Target, an ester cyclase from Hyphomicrobiales (possibly one domain of it): MSPTEVRDFAQRLMREVWEPYDHTALARFYHPDMIGHHRAQTLTLDDVRSRLQWDVQNFGASSYDIRDIVADEDKFAIRFIFSCSLLKAGTAFRTEVTYFYHLRDGRISAFWLLSDTDFDYRQHPE
Starting binder, a nanobody (VHH): EVQLVESGGGVVQPGGSLRLSCVASRILIKKLVIAWYRQTPGNQRDWLATINTYGGTRYADSVKGRFTVSRDNAKNTVYLQMNSLRPEDTALYYCRDMIKTYWGQGTLVTVSS

Folding the sequences together gives this model.
Amino acid sequence: MSPTEVRDFAQRLMREVWEPYDHTALARFYHPDMIGHHRAQTLTLDDVRSRLQWDVQNFGASSYDIRDIVADEDKFAIRFIFSCSLLKAGTAFRTEVTYFYHLRDGRISAFWLLSDTDFDYRQHPE
Amino acid sequence: EVQLVESGGGVVQPGGSLRLSCVASRILIKKLVIAWYRQTPGNQRDWLATINTYGGTRYADSVKGRFTVSRDNAKNTVYLQMNSLRPEDTALYYCRDMIKTYWGQGTLVTVSS
Repeated sequence: MSPTEVRDFAQRLMREVWEPYDHTALARFYHPDMIGHHRAQTLTLDDVRSRLQWDVQNFGASSYDIRDIVADEDKFAIRFIFSCSLLKAGTAFRTEVTYFYHLRDGRISAFWLLSDTDFDYRQHPE
Repeated sequence: EVQLVESGGGVVQPGGSLRLSCVASRILIKKLVIAWYRQTPGNQRDWLATINTYGGTRYADSVKGRFTVSRDNAKNTVYLQMNSLRPEDTALYYCRDMIKTYWGQGTLVTVSS
């Protein structure tokens, strides 16, 4: 893909998957065998799906303030400020996030998630 | 199984208002996360707004400030209040259960002078 097409892919990923928390859109953007990385864990596509399913049920207000997208032919990085409220816990959360994505055949084959906090609110049960 | 039925679509002039309804059956609406989407011919369905089980709302930038999603548990209904309507808001509008991902059948909104 050209860098312009990769930048469009990154913007569509945010609008179609992450902003609505729509796990049914994942197959348009991710390989089924993709591997994600977050802290000391590897993540499968099923893990990404579970995160979206949790997010759609548990976040009140949330926003993605996209600060940078850097695109190449087979990879891109996106940096954003994520803000949300956790309705059951009664707390607000704000973190800076960077994803580094690799693409293969027009879909995500790997990602590395970096954030400015070790806290994972998704693994915090009620 | 969730069953969702949209209603309230119609023809309205630019600048006008419309309220869409999404009625649930076989489950209490307060247990669902309901989103509104719209679709124009030849395009994918675009997300507009969501109301979750705790009453939290979220909106796409394209409709923020003009559209409001709300819930009436007594009527088992989610509403989309659409104000300051524009011709580009002409579309088939769907409600969707975001947990089981069931779609309603859609209601048509036409904004024309």

The site on the target combines a helical stretch around Arg15, Glu16, Glu19, His23 and Thr24, the loop residues Pro20, Tyr21 and Asp22, a second helical stretch at Val56, Gln57 and Asn58, and the strand residues Gly60, Ala61 and Ser62. Phe59 and Leu87 lie in loops beside them. It therefore offers acidic, polar and greasy surface close together.

The starting binder meets this site with all three CDRs and part of its framework. In CDR1, Val33 rests against target Val56. In CDR2, the Asn52 side chain hydrogen-bonds to the backbone of Phe59, Tyr54 lies against Leu87, and Arg58 hydrogen-bonds to the backbone of Glu19 while touching Tyr21 and Ser62. In CDR3, Arg96 forms a salt bridge with Asp22 and a hydrogen bond to Thr24, Met98 touches Asp22 and Val56, Ile99 touches Gln57, and Thr101 sits against His23 and Thr24. Framework Trp47 covers Glu19 and Pro20, and Gln44 hydrogen-bonds to Arg28.

Every structure and every effect described here is computed; none has been measured at the bench. "The template" is the best design so far, and binder residues are numbered sequentially along the chain.

## Round 1: N52M

Round 1 makes the CDR2 edit N52M, and predicted affinity falls. Asn52 hydrogen-bonds to the backbone of target Phe59; Met52 loses that bond and rests on Tyr21 instead. A likely reason is that methionine's greasy side chain cannot replace the polar contact. The template stays as it was.

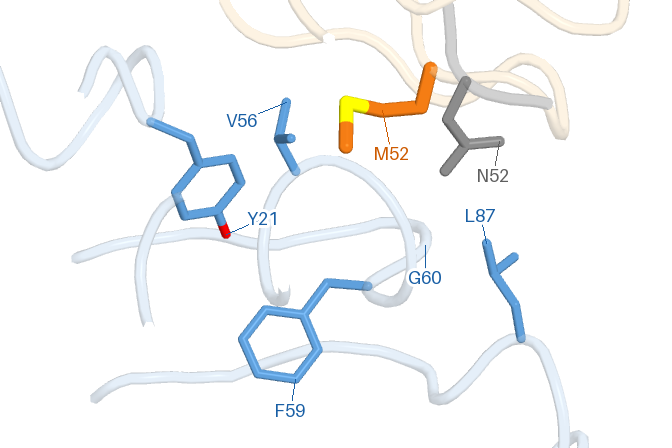
N52M in close-up, with the old side chain gray, the new one orange and target residues, including Tyr21 and Phe59, blue. Dashes in these pictures mark polar contacts in a single prediction; some don't hold up in repeat predictions, and the text doesn't count them.

## Round 2: R96G

The edit here is R96G, in CDR3, and predicted affinity falls. Arg96 holds Asp22 through a salt bridge and Thr24 through a hydrogen bond, while Gly96 has no lasting contact with the target. Asn52 picks up new contacts with Val56 and Gln57, but Ile99 loses Gln57. The missing positive charge opposite Asp22 probably explains the drop. Arg96 remains in the template.

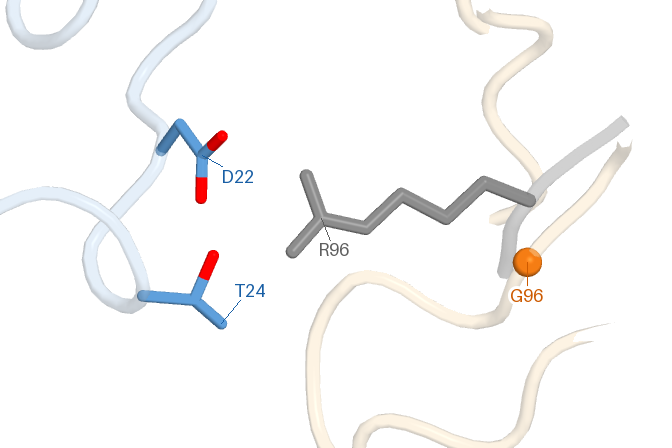
R96G in close-up, with target residues Asp22 and Thr24.

## Round 3: M98K/T101N

Two CDR3 edits, M98K/T101N, are made together, and predicted affinity falls sharply. In the template, Met98 touches Asp22 and Val56, and Thr101 touches His23 and Thr24. The variant has no reliable computed placement, so its new contacts cannot be read. Putting a charged lysine where a greasy side chain met Val56 may contribute, but the pair leaves the two edits unseparated. Neither is kept.

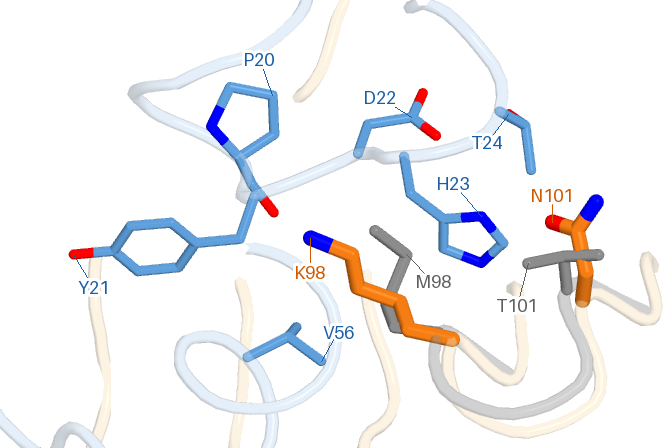
M98K/T101N laid onto the earlier design's pose, near target residues Asp22, His23, Thr24 and Val56.

## Round 4: T101G

Round 4 makes a single CDR3 edit, T101G, and predicted affinity rises. Thr101 sits against His23 and Thr24; Gly101 only grazes Thr24. In exchange, the backbone of Ile99 gains a hydrogen bond to His23, although Val33 loses Val56. Glycine's small size and flexibility may let the loop settle closer to His23. T101G joins the template.

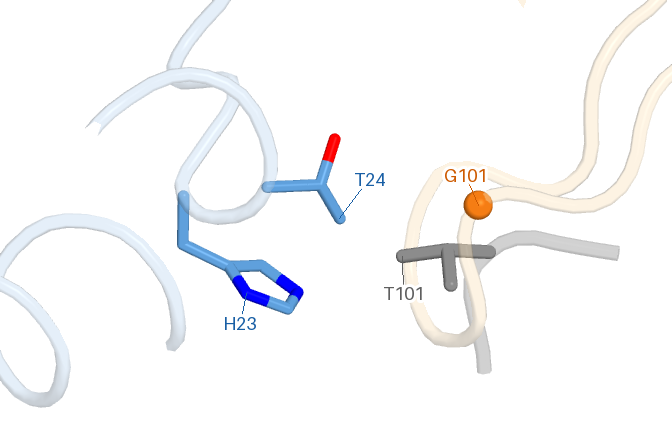
T101G in close-up, with target residues His23 and Thr24.

## Round 5: I99L

With I99L, in CDR3, predicted affinity stays about level. Leu99 keeps both of Ile99's contacts, the backbone hydrogen bond to His23 and the packing on Gln57, and Tyr54 also comes to touch Gln57. The two side chains are similar in size and greasiness, which fits the flat result. The template keeps Ile99.

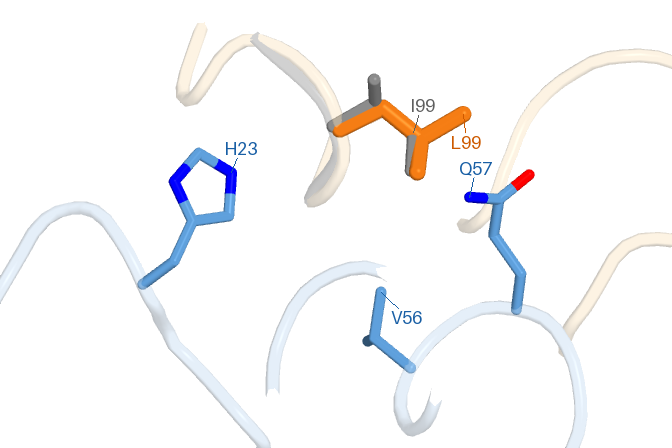
I99L in close-up, with target residues His23, Val56 and Gln57.

## Round 6: Y54Q/T57D/R58G/R96P

Four edits, Y54Q/T57D/R58G in CDR2 and R96P in CDR3, go in together, and predicted affinity falls steeply. In the template, Tyr54 covers Leu87, Thr57 grazes Gly60 and Ala61, Arg58 bonds to the backbone of Glu19 and covers Tyr21, Gly60 and Ala61, and Arg96 pairs with Asp22 and Thr24. No trustworthy pose emerges for the variant. Losing two positive charges from an interface with acidic residues is a plausible cause, though the edits cannot be ranked against each other. The template is unchanged.

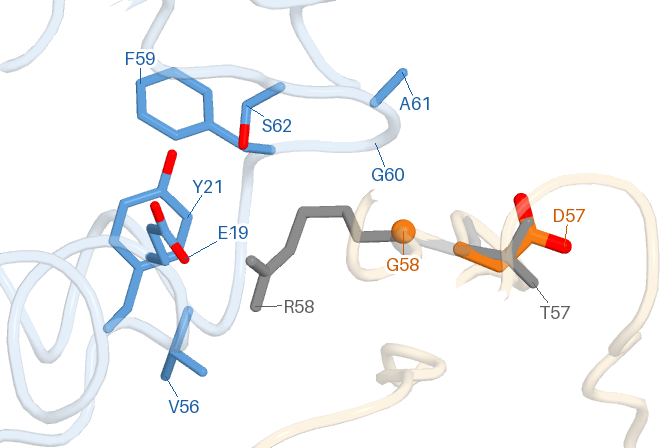
The R58G and T57D edits laid onto the earlier design's pose, near target residues Glu19, Tyr21, Gly60 and Ala61.

## Round 7: G101Y

The CDR3 edit G101Y is made alone, and predicted affinity falls. Gly101 barely reaches Thr24, whereas Tyr101 packs on His23 and Thr24 and hydrogen-bonds to His23. Those gains come with losses nearby: Ile99 gives up both its backbone bond to His23 and its contact with Gln57, and Met98 leaves Asp22. The bulky ring probably displaces its neighbors. Gly101 stays.

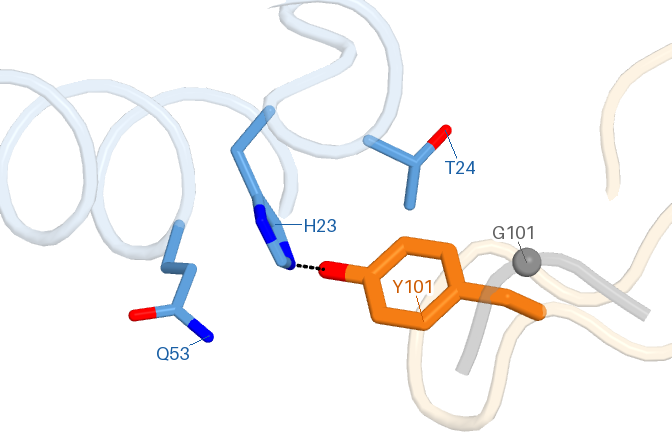
G101Y in close-up, with target residues His23, Thr24 and Gln53.

## Round 8: N52D

Round 8 brings N52D, in CDR2, and predicted affinity falls. Asn52's hydrogen bond to the backbone of Phe59 disappears, and Asp52 rests on Leu87. Val33 also shifts from Gln57 to Val56. Aspartate is close to asparagine in size, so its negative charge is the likelier problem. The template retains Asn52.

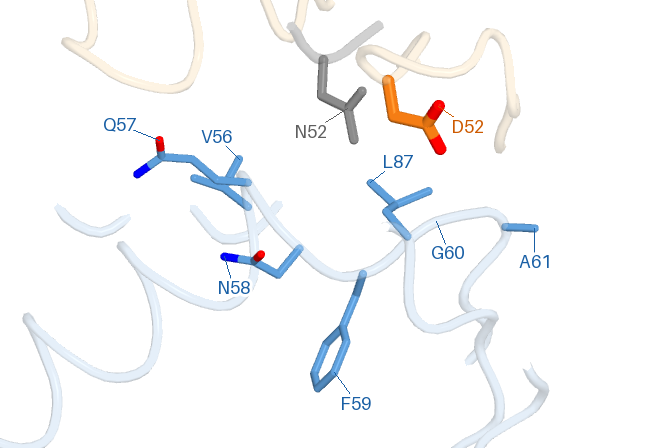
N52D in close-up, with target residues Val56, Gln57, Phe59 and Leu87.

## Round 9: K31Y/L32I/T53V/Y54D

This round combines K31Y/L32I in CDR1 with T53V/Y54D in CDR2, and predicted affinity falls. Positions 31, 32 and 53 have no steady target contact before or after. Tyr54 packs on Leu87, while Asp54 touches nothing lasting, and Val33 loses Gln57. A small charged group is a poor match for greasy Leu87, which may matter here, but the edits are not separated. None is carried forward.

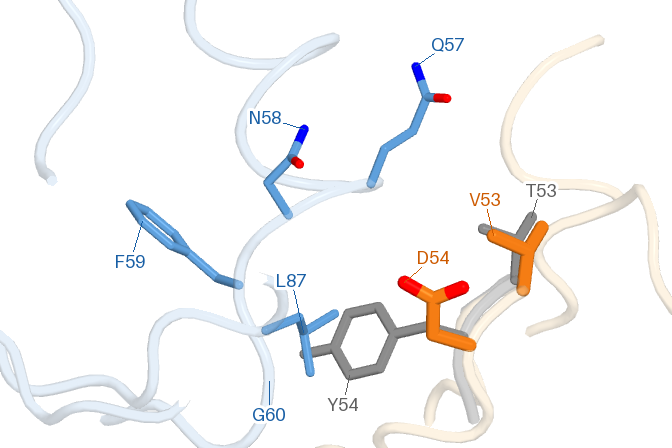
The Y54D and T53V edits in close-up, with target residues Gln57, Phe59, Gly60 and Leu87.

## Round 10: M98I/G101A

M98I/G101A, both in CDR3, are tested as a pair, and predicted affinity falls. Met98 spans Pro20, Asp22 and Val56; Ile98 keeps only Asp22. Ala101 packs on Thr24, which Gly101 merely grazes. Framework Tyr37 gains a hydrogen bond to Asp22, while Ile99 loses Gln57. Isoleucine's shorter reach may explain the lost packing, though the share of each edit is unknown. The template does not change.

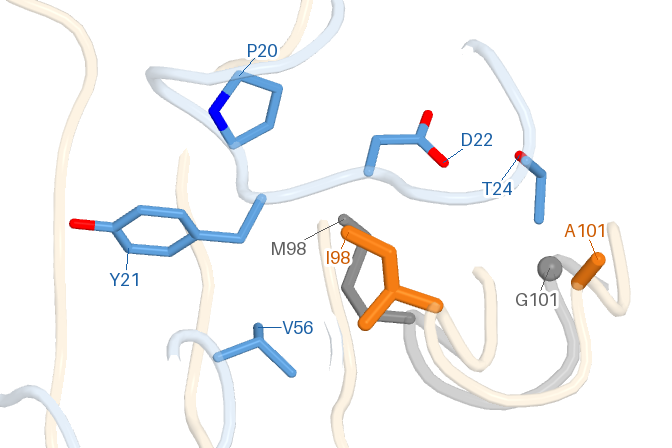
M98I/G101A in close-up, with target residues Pro20, Asp22, Thr24 and Val56.

## Round 11: T57H/R58S

The neighboring CDR2 edits T57H/R58S are made together, and predicted affinity falls by a large margin. His57, like Thr57, only grazes the strand at Gly60 and Ala61, now reaching Ser62 as well. Arg58 bonds to the backbone of Glu19 and covers Tyr21, Gly60 and Ala61, whereas Ser58 just brushes Ser62. The short serine probably cannot span the same surface, but T57H could also contribute. Both original residues stay.

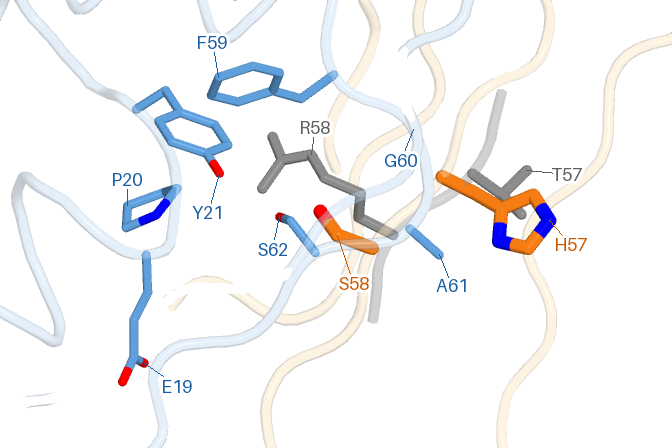
T57H/R58S in close-up, with target residues Glu19, Tyr21, Gly60 and Ser62.

## Round 12: N52F

Here the CDR2 edit is N52F, and predicted affinity falls sharply. Asn52's hydrogen bond to the backbone of Phe59 is at stake, and the variant's placement is too uncertain for new contacts to be read. A large, nonpolar ring in place of a compact polar group is a likely cause. Asn52 is retained.

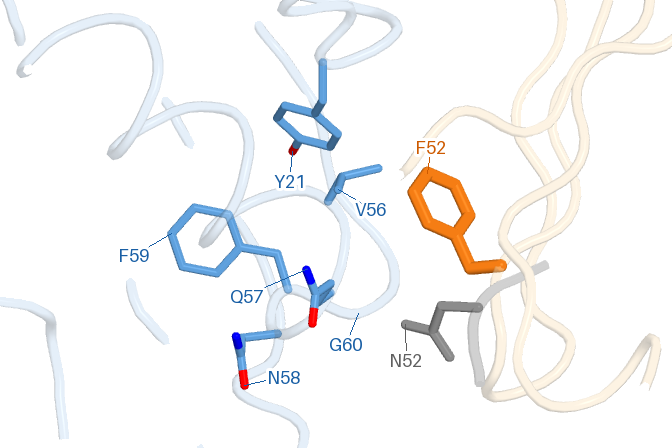
N52F in close-up, with target residues Tyr21, Val56, Gln57 and Phe59.

## Round 13: N52Y/Y54M

N52Y/Y54M changes two CDR2 positions, and again predicted affinity falls a long way. The template has Asn52 bonded to the backbone of Phe59 and Tyr54 against Leu87; what replaces these contacts is unclear, because the computed pose is unreliable. Tyrosine's bulk at position 52 may be hard to fit, but the effect cannot be assigned to either edit. The template stands.

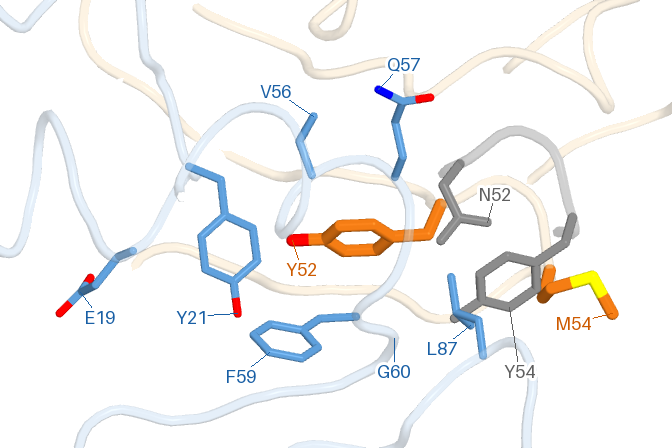
N52Y/Y54M in close-up, with target residues Tyr21, Gln57, Phe59 and Leu87.

## Round 14: G56L/I99M

One CDR2 edit and one CDR3 edit are paired as G56L/I99M, and predicted affinity rises. Gly56 barely meets Gly60, while Leu56 packs on both Gly60 and Leu87. Met99 keeps the backbone hydrogen bond to His23 and the contact with Gln57, and adds Gln53. Extra greasy contact, especially leucine against Leu87, may account for the gain, though neither edit is tested alone. Both enter the template.

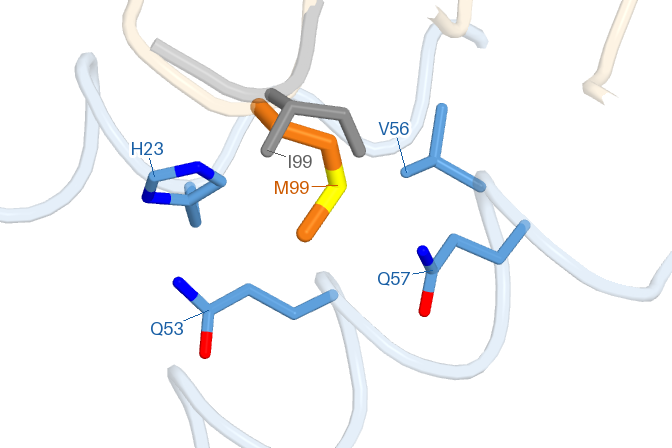
The I99M edit in close-up, with target residues His23, Gln53 and Gln57.

## Round 15: Y54W

Y54W, in CDR2, leaves predicted affinity about where it was. Both Tyr54 and Trp54 pack on Leu87. One large aromatic ring replaces another, which fits the lack of change. The template keeps Tyr54.

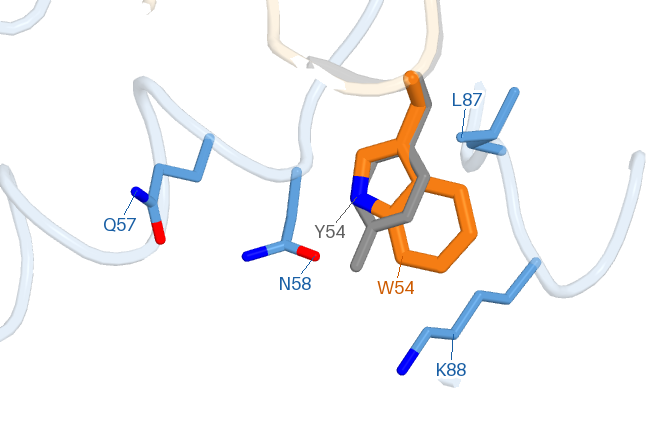
Y54W in close-up, with target residues Gln57, Asn58, Leu87 and Lys88.

## Round 16: V33R/Y54H

V33R in CDR1 and Y54H in CDR2 are made together, and predicted affinity falls heavily. Val33 rests on Gln57 and Tyr54 on Leu87; the variant settles into no dependable pose. Placing a long, charged arginine where a small greasy residue sat is a plausible source of trouble, but Y54H is not ruled out. Neither edit is adopted.

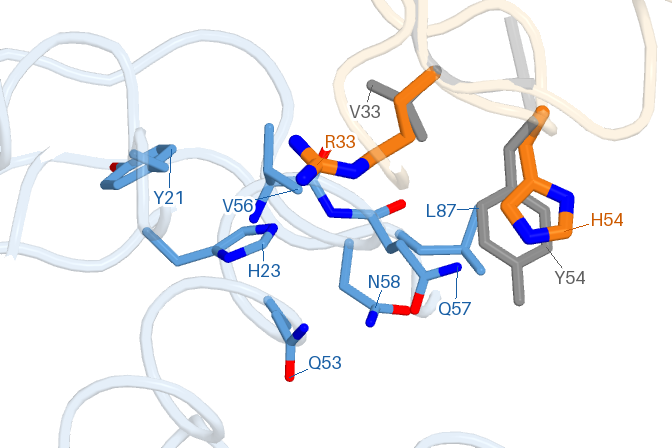
V33R/Y54H laid onto the earlier design's pose, near target residues Val56, Gln57 and Leu87.

## Round 17: K30E

K30E reverses a charge in CDR1, and predicted affinity hardly moves. Neither Lys30 nor Glu30 has a steady contact with the target, so a small effect is unsurprising. Lys30 remains in the template.

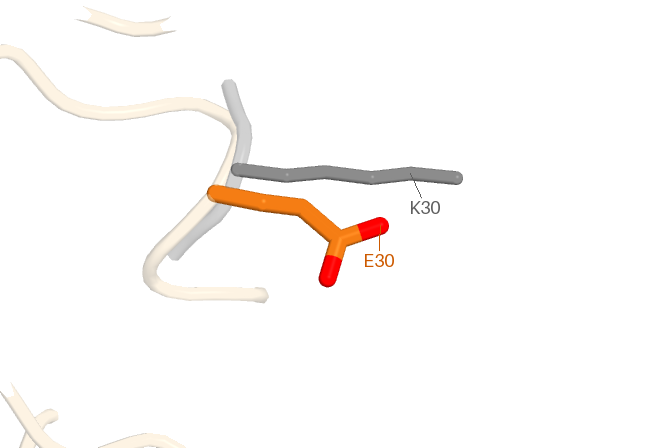
K30E in close-up, with no target residue close enough to be drawn.

## Round 18: K30E/V33I/Y54N/R96K

Four edits are combined, K30E/V33I in CDR1, Y54N in CDR2 and R96K in CDR3, and predicted affinity rises. Ile33 touches Val56 as well as Gln57. Lys96 preserves the salt bridge with Asp22 and the hydrogen bond to Thr24. Asn54 only grazes Gln57 and Leu87, but Thr53 gains a hydrogen bond to Gln57. Some packing goes: Arg58 on Ala61, Met98 on Val56 and Met99 on Gln57.

Isoleucine's extra bulk against Val56 may help. K30E alone made almost no difference, but the other three are not separated. All four are carried forward.

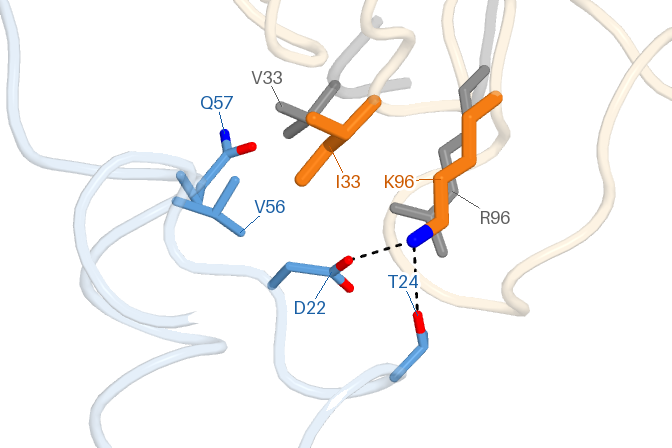
The R96K and V33I edits in close-up, with target residues Asp22, Thr24, Val56 and Gln57.

## Round 19: G101K

In CDR3, G101K is the only edit, and predicted affinity falls. Lys101 packs on Thr24, which Gly101 only grazes, yet the backbone of Met99 loses its hydrogen bond to His23. A long side chain here probably disturbs the loop more than its own contact repays. The template keeps Gly101.

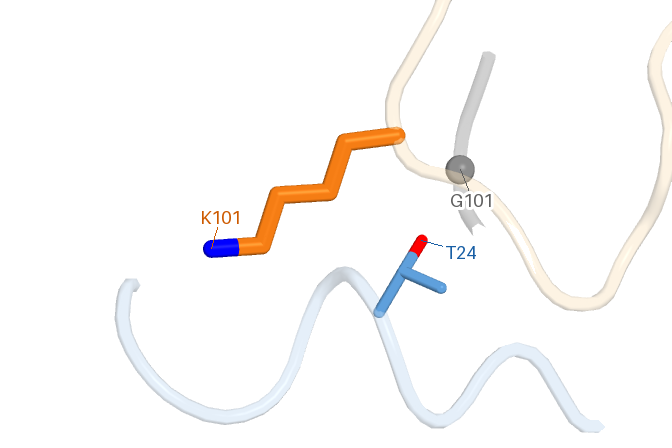
G101K in close-up, with target residue Thr24.

## The resulting design

The overall best is the design from round 18. It carries K30E/V33I/Y54N/G56L/R96K/I99M/T101G relative to the start, and its predicted affinity is far higher.

Final binder: EVQLVESGGGVVQPGGSLRLSCVASRILIEKLIIAWYRQTPGNQRDWLATINTNGLTRYADSVKGRFTVSRDNAKNTVYLQMNSLRPEDTALYYCKDMMKGYWGQGTLVTVSS

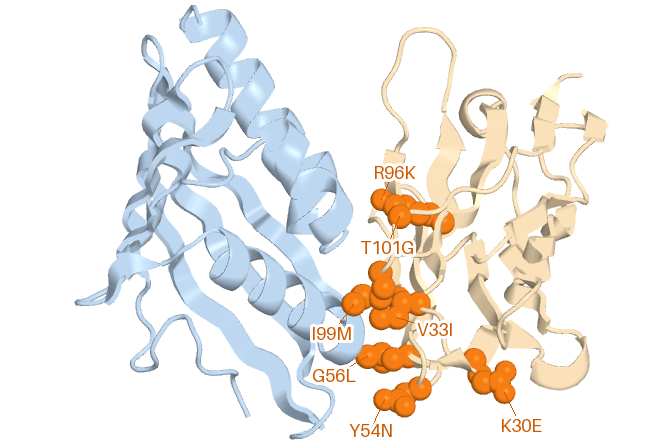
The whole final complex, with the target pale blue, the binder pale orange and the side chains that differ from the start shown as orange spheres.

## What this target favors in a binder

The predictions favor a positive charge at position 96, facing Asp22 and Thr24. Arginine and lysine both make these contacts, and glycine loses them along with predicted affinity. Position 58 appears to need arginine's reach across Glu19, Tyr21 and Gly60, though its replacements were tested only alongside other edits.

Position 52 favors asparagine, whose side chain bonds to the backbone of Phe59 or, in the final design, Gln57. Methionine, aspartate and phenylalanine each lower predicted affinity on their own, so greasy, charged and bulky replacements are all best avoided.

Position 101 favors glycine. Threonine, tyrosine and lysine all do worse there, even when they touch more of the target, so added contact is no guarantee of a gain. What glycine seems to protect is the backbone hydrogen bond from position 99 to His23. Position 99 itself accepts isoleucine or leucine equally, and methionine works in the final design.

Greasy side chains suit positions 33, 56 and 98, near Val56, Leu87 and Pro20 respectively, but the evidence comes from combined edits. Position 54 is more tolerant: tyrosine and tryptophan are equivalent, and asparagine is acceptable in the final combination. Position 30 makes no steady contact, and its charge matters little.